A binder for this site on the C-lysozyme inhibitor from Paracoccus had to satisfy two kinds of chemistry at once: an exposed strand edge that offered backbone hydrogen bonds, and a neighboring helical surface that mixed nonpolar patches with charged and polar groups. Covering one without stranding polar groups on the other was the problem. All structures and binding effects here were computed, and would need experiments to confirm them.

Target sequence: MNTRFCALIALVLSLPATSFAQSEKTEPSLADLTEDKKMQAAFDDMAGEVELPDWVKSKAVTSPGQRVSFDGKEYLAMTGCEQHQCGAHKIAVLYDEQSGTMYGLLTAGDEESGSETLTWLNIGGGPESIDGKTLLFAAVTGSIENHPEDFQYAQ

Starting binder, 89 residues: MEEEKVKYLPFEDPESVIEEAEKLIKEFKEIIKKLGDPRKRRIAKSSLNHVKYIYNVVKAAIEKGQPVDLEQASAELTFIKFVLEKRLR

Structure prediction before any mutation:
Amino acid sequence: MNTRFCALIALVLSLPATSFAQSEKTEPSLADLTEDKKMQAAFDDMAGEVELPDWVKSKAVTSPGQRVSFDGKEYLAMTGCEQHQCGAHKIAVLYDEQSGTMYGLLTAGDEESGSETLTWLNIGGGPESIDGKTLLFAAVTGSIENHPEDFQYAQ
Amino acid sequence: MEEEKVKYLPFEDPESVIEEAEKLIKEFKEIIKKLGDPRKRRIAKSSLNHVKYIYNVVKAAIEKGQPVDLEQASAELTFIKFVLEKRLR
């Protein structure tokens, strides 16, 4: 996939030193769903009655979470994808560790239509959800990782 | 539970990335003039900065004869276009 050394954005923006990357502290990730009971509870509440694919909880390829803010709260943005199908099957969540609130976006590619279906979890309605939905889609597209300063929607 | 569909922008070459970025820059500059909602204005300004960065990086790569990751450009510009069309209009 990335056969060239000069990837468009990822290579230039993979400077881990600027905001988070030089920290030896590892941020939580969706891999922690296997053992973190508080995160499990938040995730299950987010999913509600929606049946999520098994890979999300047990076999996701994950990365350390990234801190984002909106509506006066800090969230941990965590992403995952299905092993061997990371181009087509992705998830992002915004997790407020203090309240236990979690919002999610599950994406699934549809090869017949050449499109992707976005399934929004525990987030919808009102104008205040615009920030959350924007950040979720930014997370699944790699935009937060590549442009972290553009996604601090503080206050 | 809510579902939406999105189609990723197909790019065959770096020049097509530039053309789409130029179009989006113009559209964001225009919509920022019209938006009254502070939250939408903040998101629009952030998206404008994002697409300008993509434009500048890709343009520099073209001028230097360096490769461009067309799949990543598609992912990020599709996100930016989705914001414009589905969140700001």

In the starting model, the binder's first strand paired with target E116 to W120, while its second and third helices lay across the target's helical surface. Replacements were always in the binder, and each round was compared with the parent, the best design up to then.

## Round 1: position 72

Q to E at position 72 was disfavored by the calculation. Binder Q72, on the third helix, had hydrogen bonded to the backbone of target T141, whereas E72 bonded to target N146. An amide can donate to a backbone carbonyl and a carboxylate cannot, which may explain the loss.

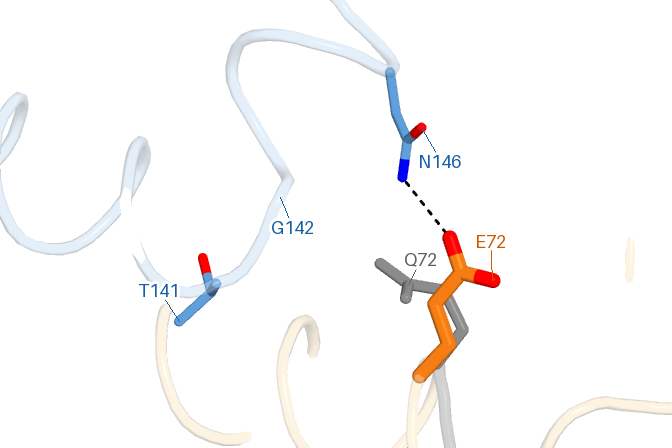
Q to E at position 72 near target T141, G142 and N146, with the old side chain gray, the new one orange and target residues blue. Only one of the repeated predictions is pictured each time, with dashes for its possible hydrogen bonds; only those that persist from model to model count as bonds in the text.

## Round 2: positions 3, 8 and 79

E to V at position 3, Y to E at position 8 and F to W at position 79 gave a large predicted loss. The variant could not be placed reliably, so its contacts were unknown. Binder F79 had nestled among target T134, F137, A138, T141, S143 and F151, where tryptophan might be too big. E8 might also have been repelled by target E116.

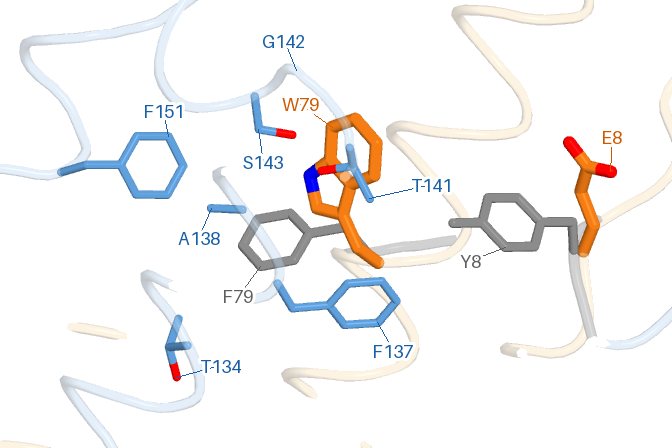
F to W at position 79 and Y to E at position 8, overlaid on the parent's pose, with target T134, F137, A138 and F151.

## Round 3: positions 46 and 87

S to K at position 46 with R to L at position 87 made a poorer predicted binder. Binder S46 had hydrogen bonded to the backbone of target D150, while K46 only rested against target Y153. L87 kept contact with target I130 and removed a positive charge near target K133, but binder F82 lost touch with target L118. The missing hydrogen bond was a plausible cost.

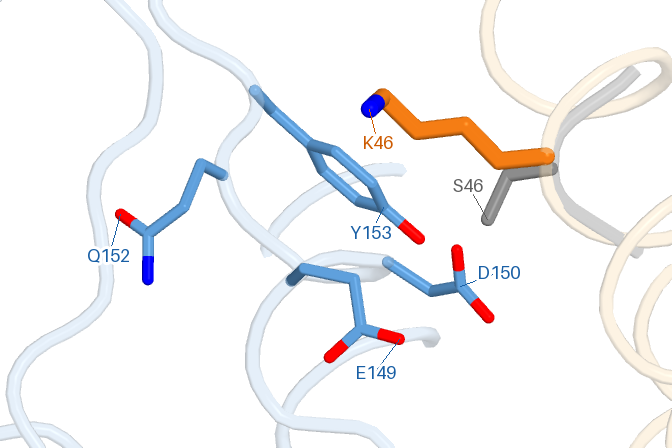
S to K at position 46, with target D150 and Y153.

## Round 4: positions 2, 46 and 54

Predicted affinity decreased sharply with E to A at position 2, S to L at position 46 and I to F at position 54. Binder A2 preserved strand pairing with target W120, but gave up the side-chain contact there and the salt bridge to target K133. L46, like lysine, traded the bond to target D150 for contact with Y153. Position 54 had no lasting target contact either way.

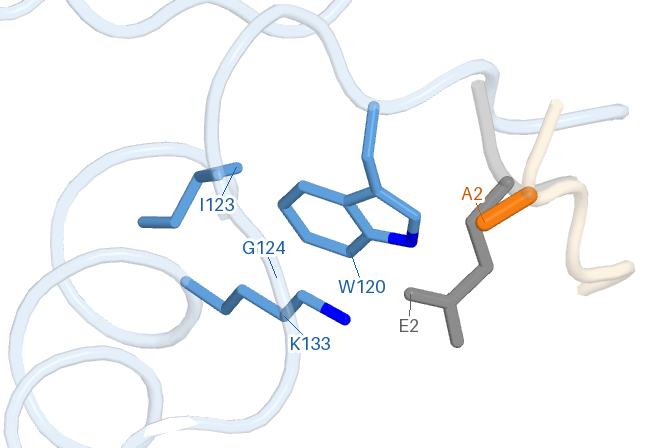
E to A at position 2, with target W120 and K133.

## Round 5: positions 66 and 75

Q to F at position 66 and A to Y at position 75 were predicted to diminish binding. Binder position 66, in a loop, stayed clear of the target. Y75 leaned on target T141, which alanine had only grazed, while binder K40 lost contact with target I130. These changes offered no clear explanation.

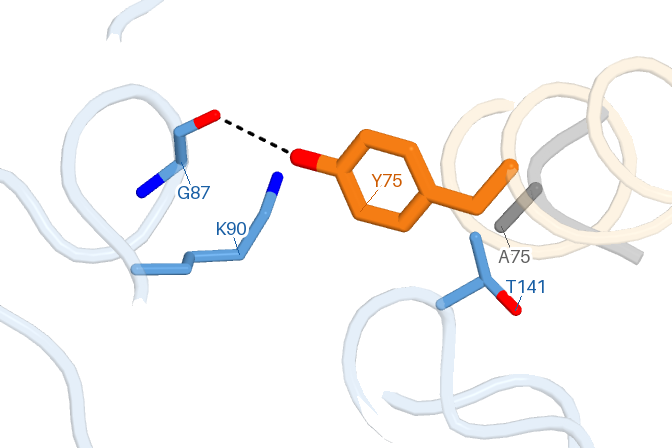
A to Y at position 75, with target K90 and T141.

## Round 6: positions 42, 43 and 69

R to Q at position 42, I to V at position 43 and D to K at position 69 gave a probable predicted loss. Binder Q42 exchanged a salt bridge to target D131 for hydrogen bonds to the backbone of target Q152 and A154. The smaller V43 kept target Y153 but no longer reached I130 or D131, so the second helix may have held that patch less well. Position 69 stayed out of contact.

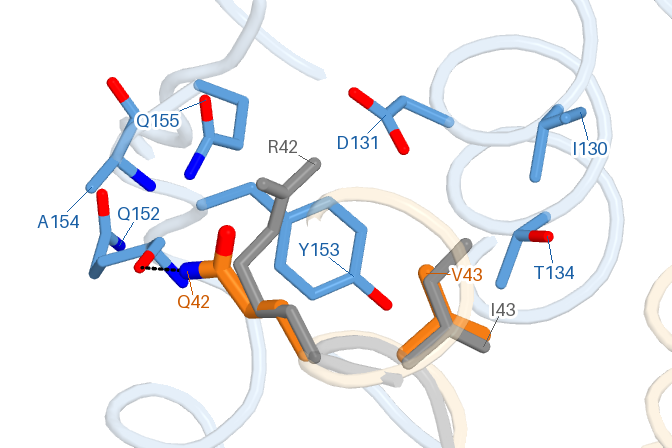
R to Q at position 42 and I to V at position 43, with target I130, D131 and Y153.

## Round 7: position 4

E to D at position 4 was favored by the calculation and became the parent. Binder D4 retained the strand pairing with target L118 and the hydrogen bond to target W120, and now also nestled against L118. Binder R39 picked up target P127. The shorter acid perhaps fitted the strand edge more closely.

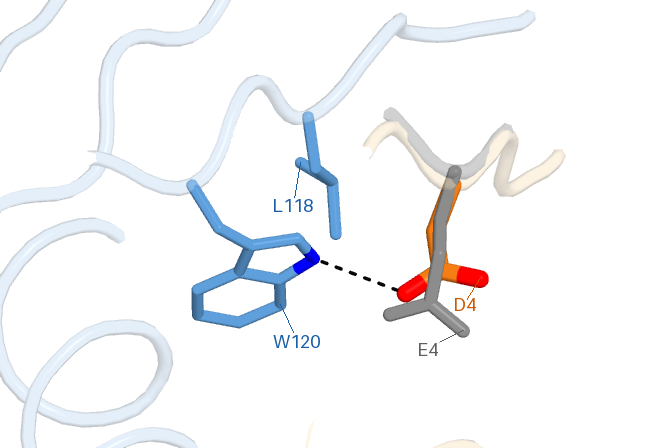
E to D at position 4, with target L118 and W120.

## Round 8: positions 1, 7 and 75

M to Y at position 1, K to N at position 7 and A to N at position 75 produced a predicted loss. Binder Y1 touched target V50 and T119, as methionine had. Position 7 remained peripheral, and N75 merely brushed target T141, which alanine had contacted in this parent. Such small shifts left the cause unclear.

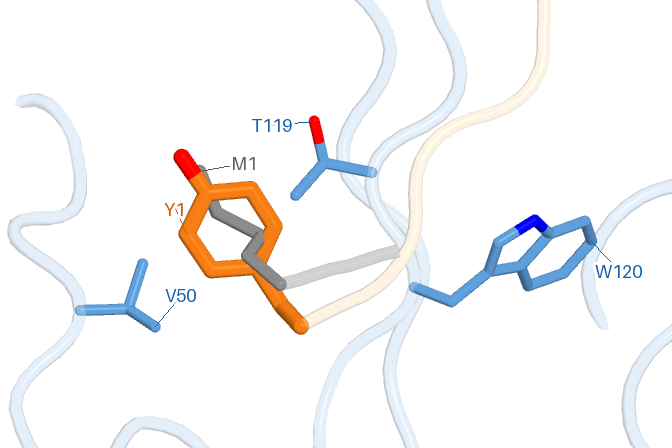
M to Y at position 1, with target V50 and T119.

## Round 9: positions 3 and 76

With E to R at position 3 and E to Y at position 76, the design was a much poorer predicted binder. Binder R3 gained a hydrogen bond to target T119 but left T117. E76 had hydrogen bonded to target N146 and H147, and tyrosine made neither bond. Binder H50 also lost its bond to H147, suggesting that the ring disrupted a shared polar network.

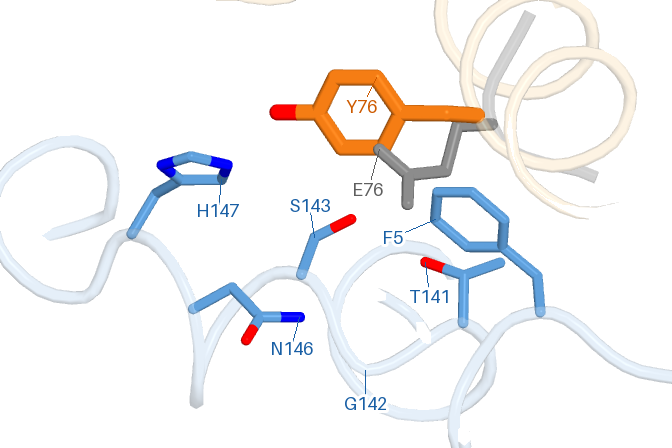
E to Y at position 76, with target S143, N146 and H147.

## Round 10: positions 4 and 75

The calculation disfavored D to S at position 4 combined with A to S at position 75. Both serines kept their predecessors' contacts, with target L118 and W120 and with target T141 respectively. Only binder R39's contact with target P127 disappeared, so the contacts explained little.

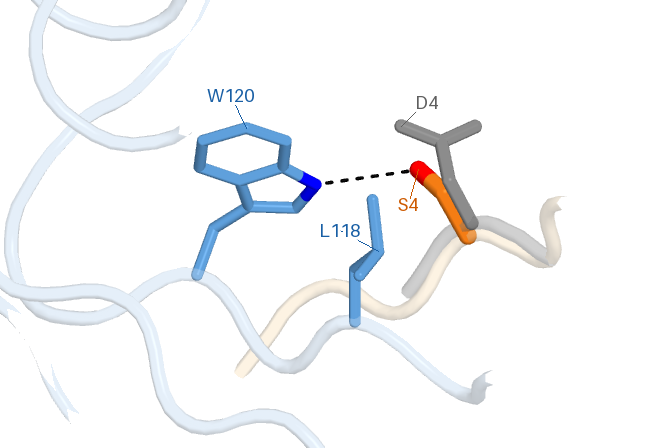
D to S at position 4, with target L118 and W120.

## Round 11: positions 75 and 79

A to E at position 75 and F to Y at position 79 were predicted to diminish binding greatly. Binder E75 formed a salt bridge with target K90, but Y79 retained only target F137 and T141 from phenylalanine's pocket. The added hydroxyl probably did not fit that largely nonpolar space.

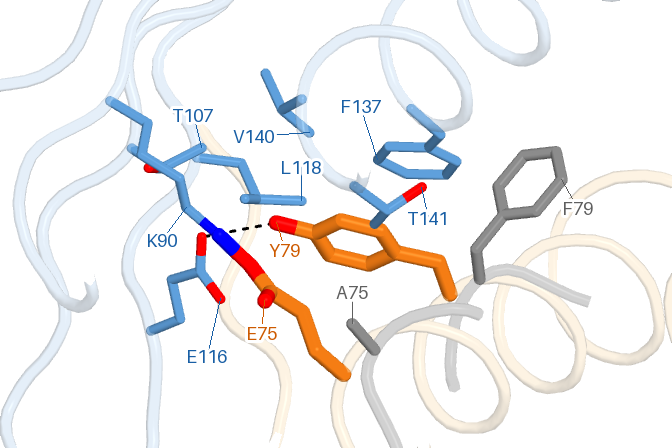
F to Y at position 79 and A to E at position 75, with target K90, F137 and T141.

## Round 12: positions 8 and 53

Predicted affinity increased with Y to R at position 8 and Y to A at position 53, and both were carried forward. Binder R8, just past the strand, kept the backbone pairing with target G114, formed a salt bridge with target E116 and hydrogen bonded to the backbone of target D110. A53 largely withdrew from target H147, and binder H50 lost its bond there. Arginine's fit to this acidic area was the likelier benefit, though it was not tested alone.

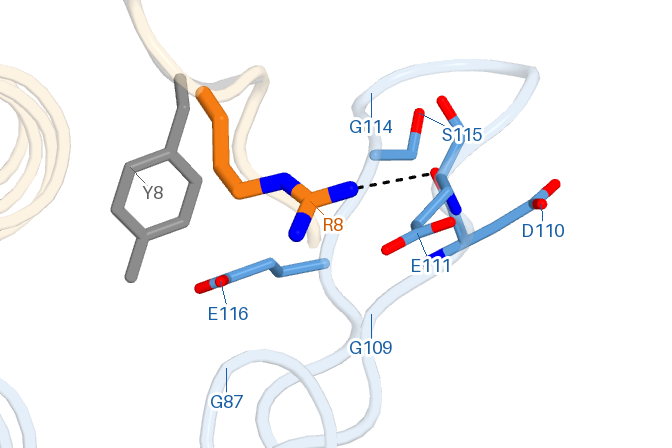
Y to R at position 8, with target D110, G114 and E116.

## Round 13: positions 8, 50 and 79

A large predicted loss followed R to Y at position 8, H to T at position 50 and F to I at position 79. Binder Y8 gave up the salt bridge to target E116 and the bonds to D110 and G114. T50 bonded to target D150 but left S143 and F151. I79 reached only target F137 and A138, presumably underfilling the pocket.

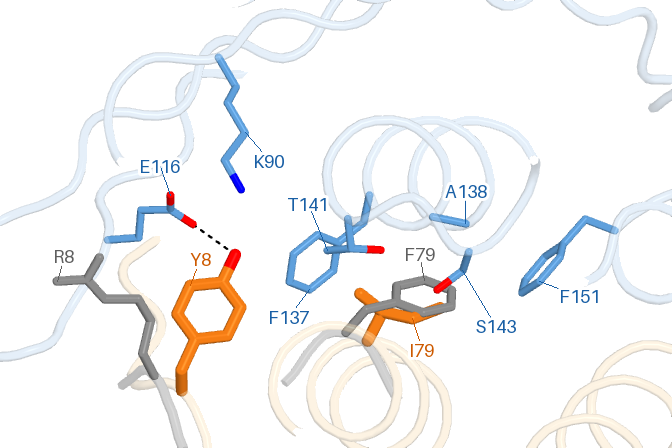
F to I at position 79 and R to Y at position 8, with target E116, F137, A138 and F151.

## Round 14: positions 3, 43 and 72

E to D at position 3, I to T at position 43 and Q to M at position 72 were strongly disfavored by the calculation. Binder D3 and T43 gained hydrogen bonds to target T119 and D131 respectively. However, T43 left target Y153, binder R39 lost its salt bridge to D131, and M72 could not bond to the backbone of target T141. The new bonds apparently did not compensate.

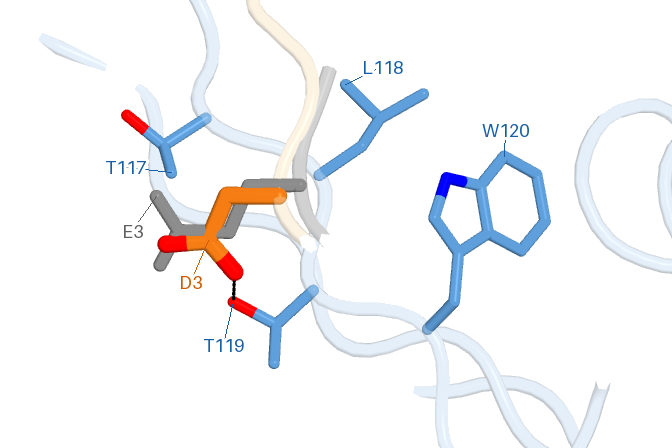
E to D at position 3, with target T117 and T119.

## Round 15: positions 43 and 76

I to V at position 43 with E to K at position 76 gave a poorer predicted binder. This time binder V43 kept target I130 and Y153 and added T134. K76 lost the hydrogen bonds to target N146 and H147, as tyrosine had, making it the likelier cause. Binder R8 also lost its bond to target D110.

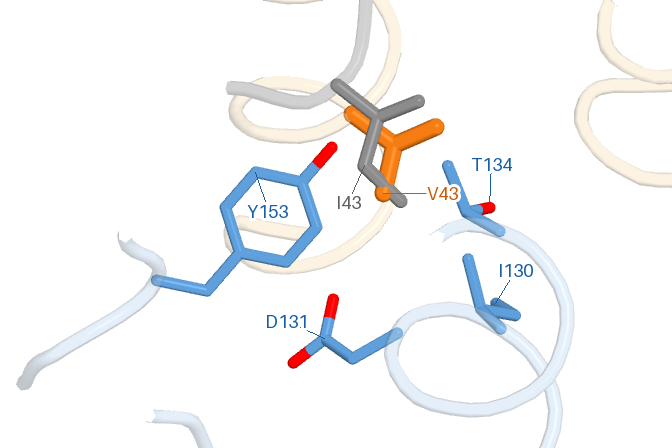
I to V at position 43, with target I130, T134 and Y153.

## Round 16: positions 50, 75 and 87

H to V at position 50, A to K at position 75 and R to L at position 87 were predicted to boost binding, and all were kept. Binder V50 lay against target H147, D150 and F151, while binder N49 and E76 gained hydrogen bonds to target D150 and S143 respectively. L87 replaced a repulsion near target K133 with nonpolar contact to I130.

Against that, binder K75 sat near the like-charged target K90 while touching T141, and R8 lost its salt bridge. No replacement could be credited alone, especially since L87 had also appeared in round 3's predicted loss.

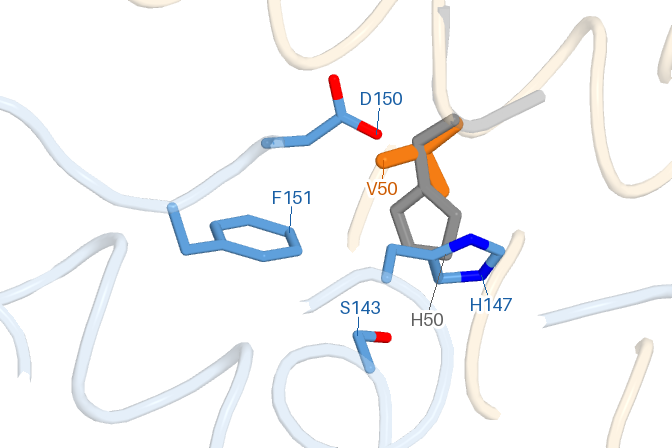
H to V at position 50, with target S143, H147, D150 and F151.

## What the target wanted

The round 16 design was the best overall, a far better predicted binder than the start, with a confidently modelled interface. It carried the replacements from rounds 7, 12 and 16.

Final binder: MEEDKVKRLPFEDPESVIEEAEKLIKEFKEIIKKLGDPRKRRIAKSSLNVVKAIYNVVKAAIEKGQPVDLEQASKELTFIKFVLEKLLR

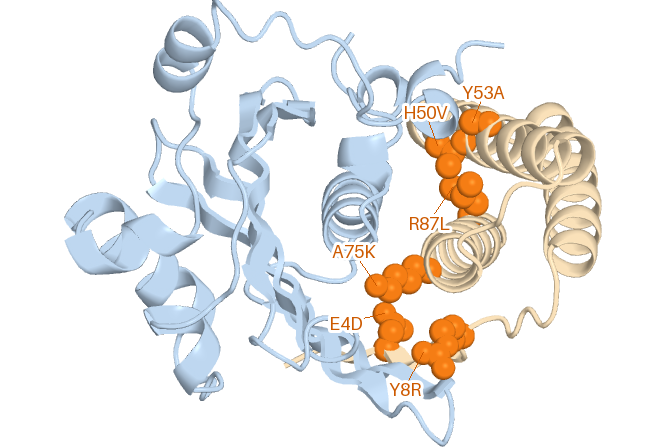
The final complex, with the target pale blue, the binder pale orange and side chains that differ from the start as orange spheres.

Along the strand, the predictions favored backbone pairing with the target, an acid at binder position 2 near target K133, a short acid at 4 beside target W120, and arginine at 8. On the second helix they favored arginines at 39 and 42 facing target D131, a branched nonpolar residue at 43, and serine at 46 for the backbone of target D150. On the third they favored glutamine at 72 for the backbone of target T141, glutamate at 76 for target N146 and H147, and phenylalanine at 79 in the pocket around target F137. Binder V50, A53, K75 and L87 were supported only in combination.

The predictions argued against reshaping binder F79, lengthening position 46, or giving up the polar bonds at 72 and 76. Most of that evidence came from grouped replacements, but a new hydrogen bond or salt bridge repeatedly failed to make up for losing established contacts.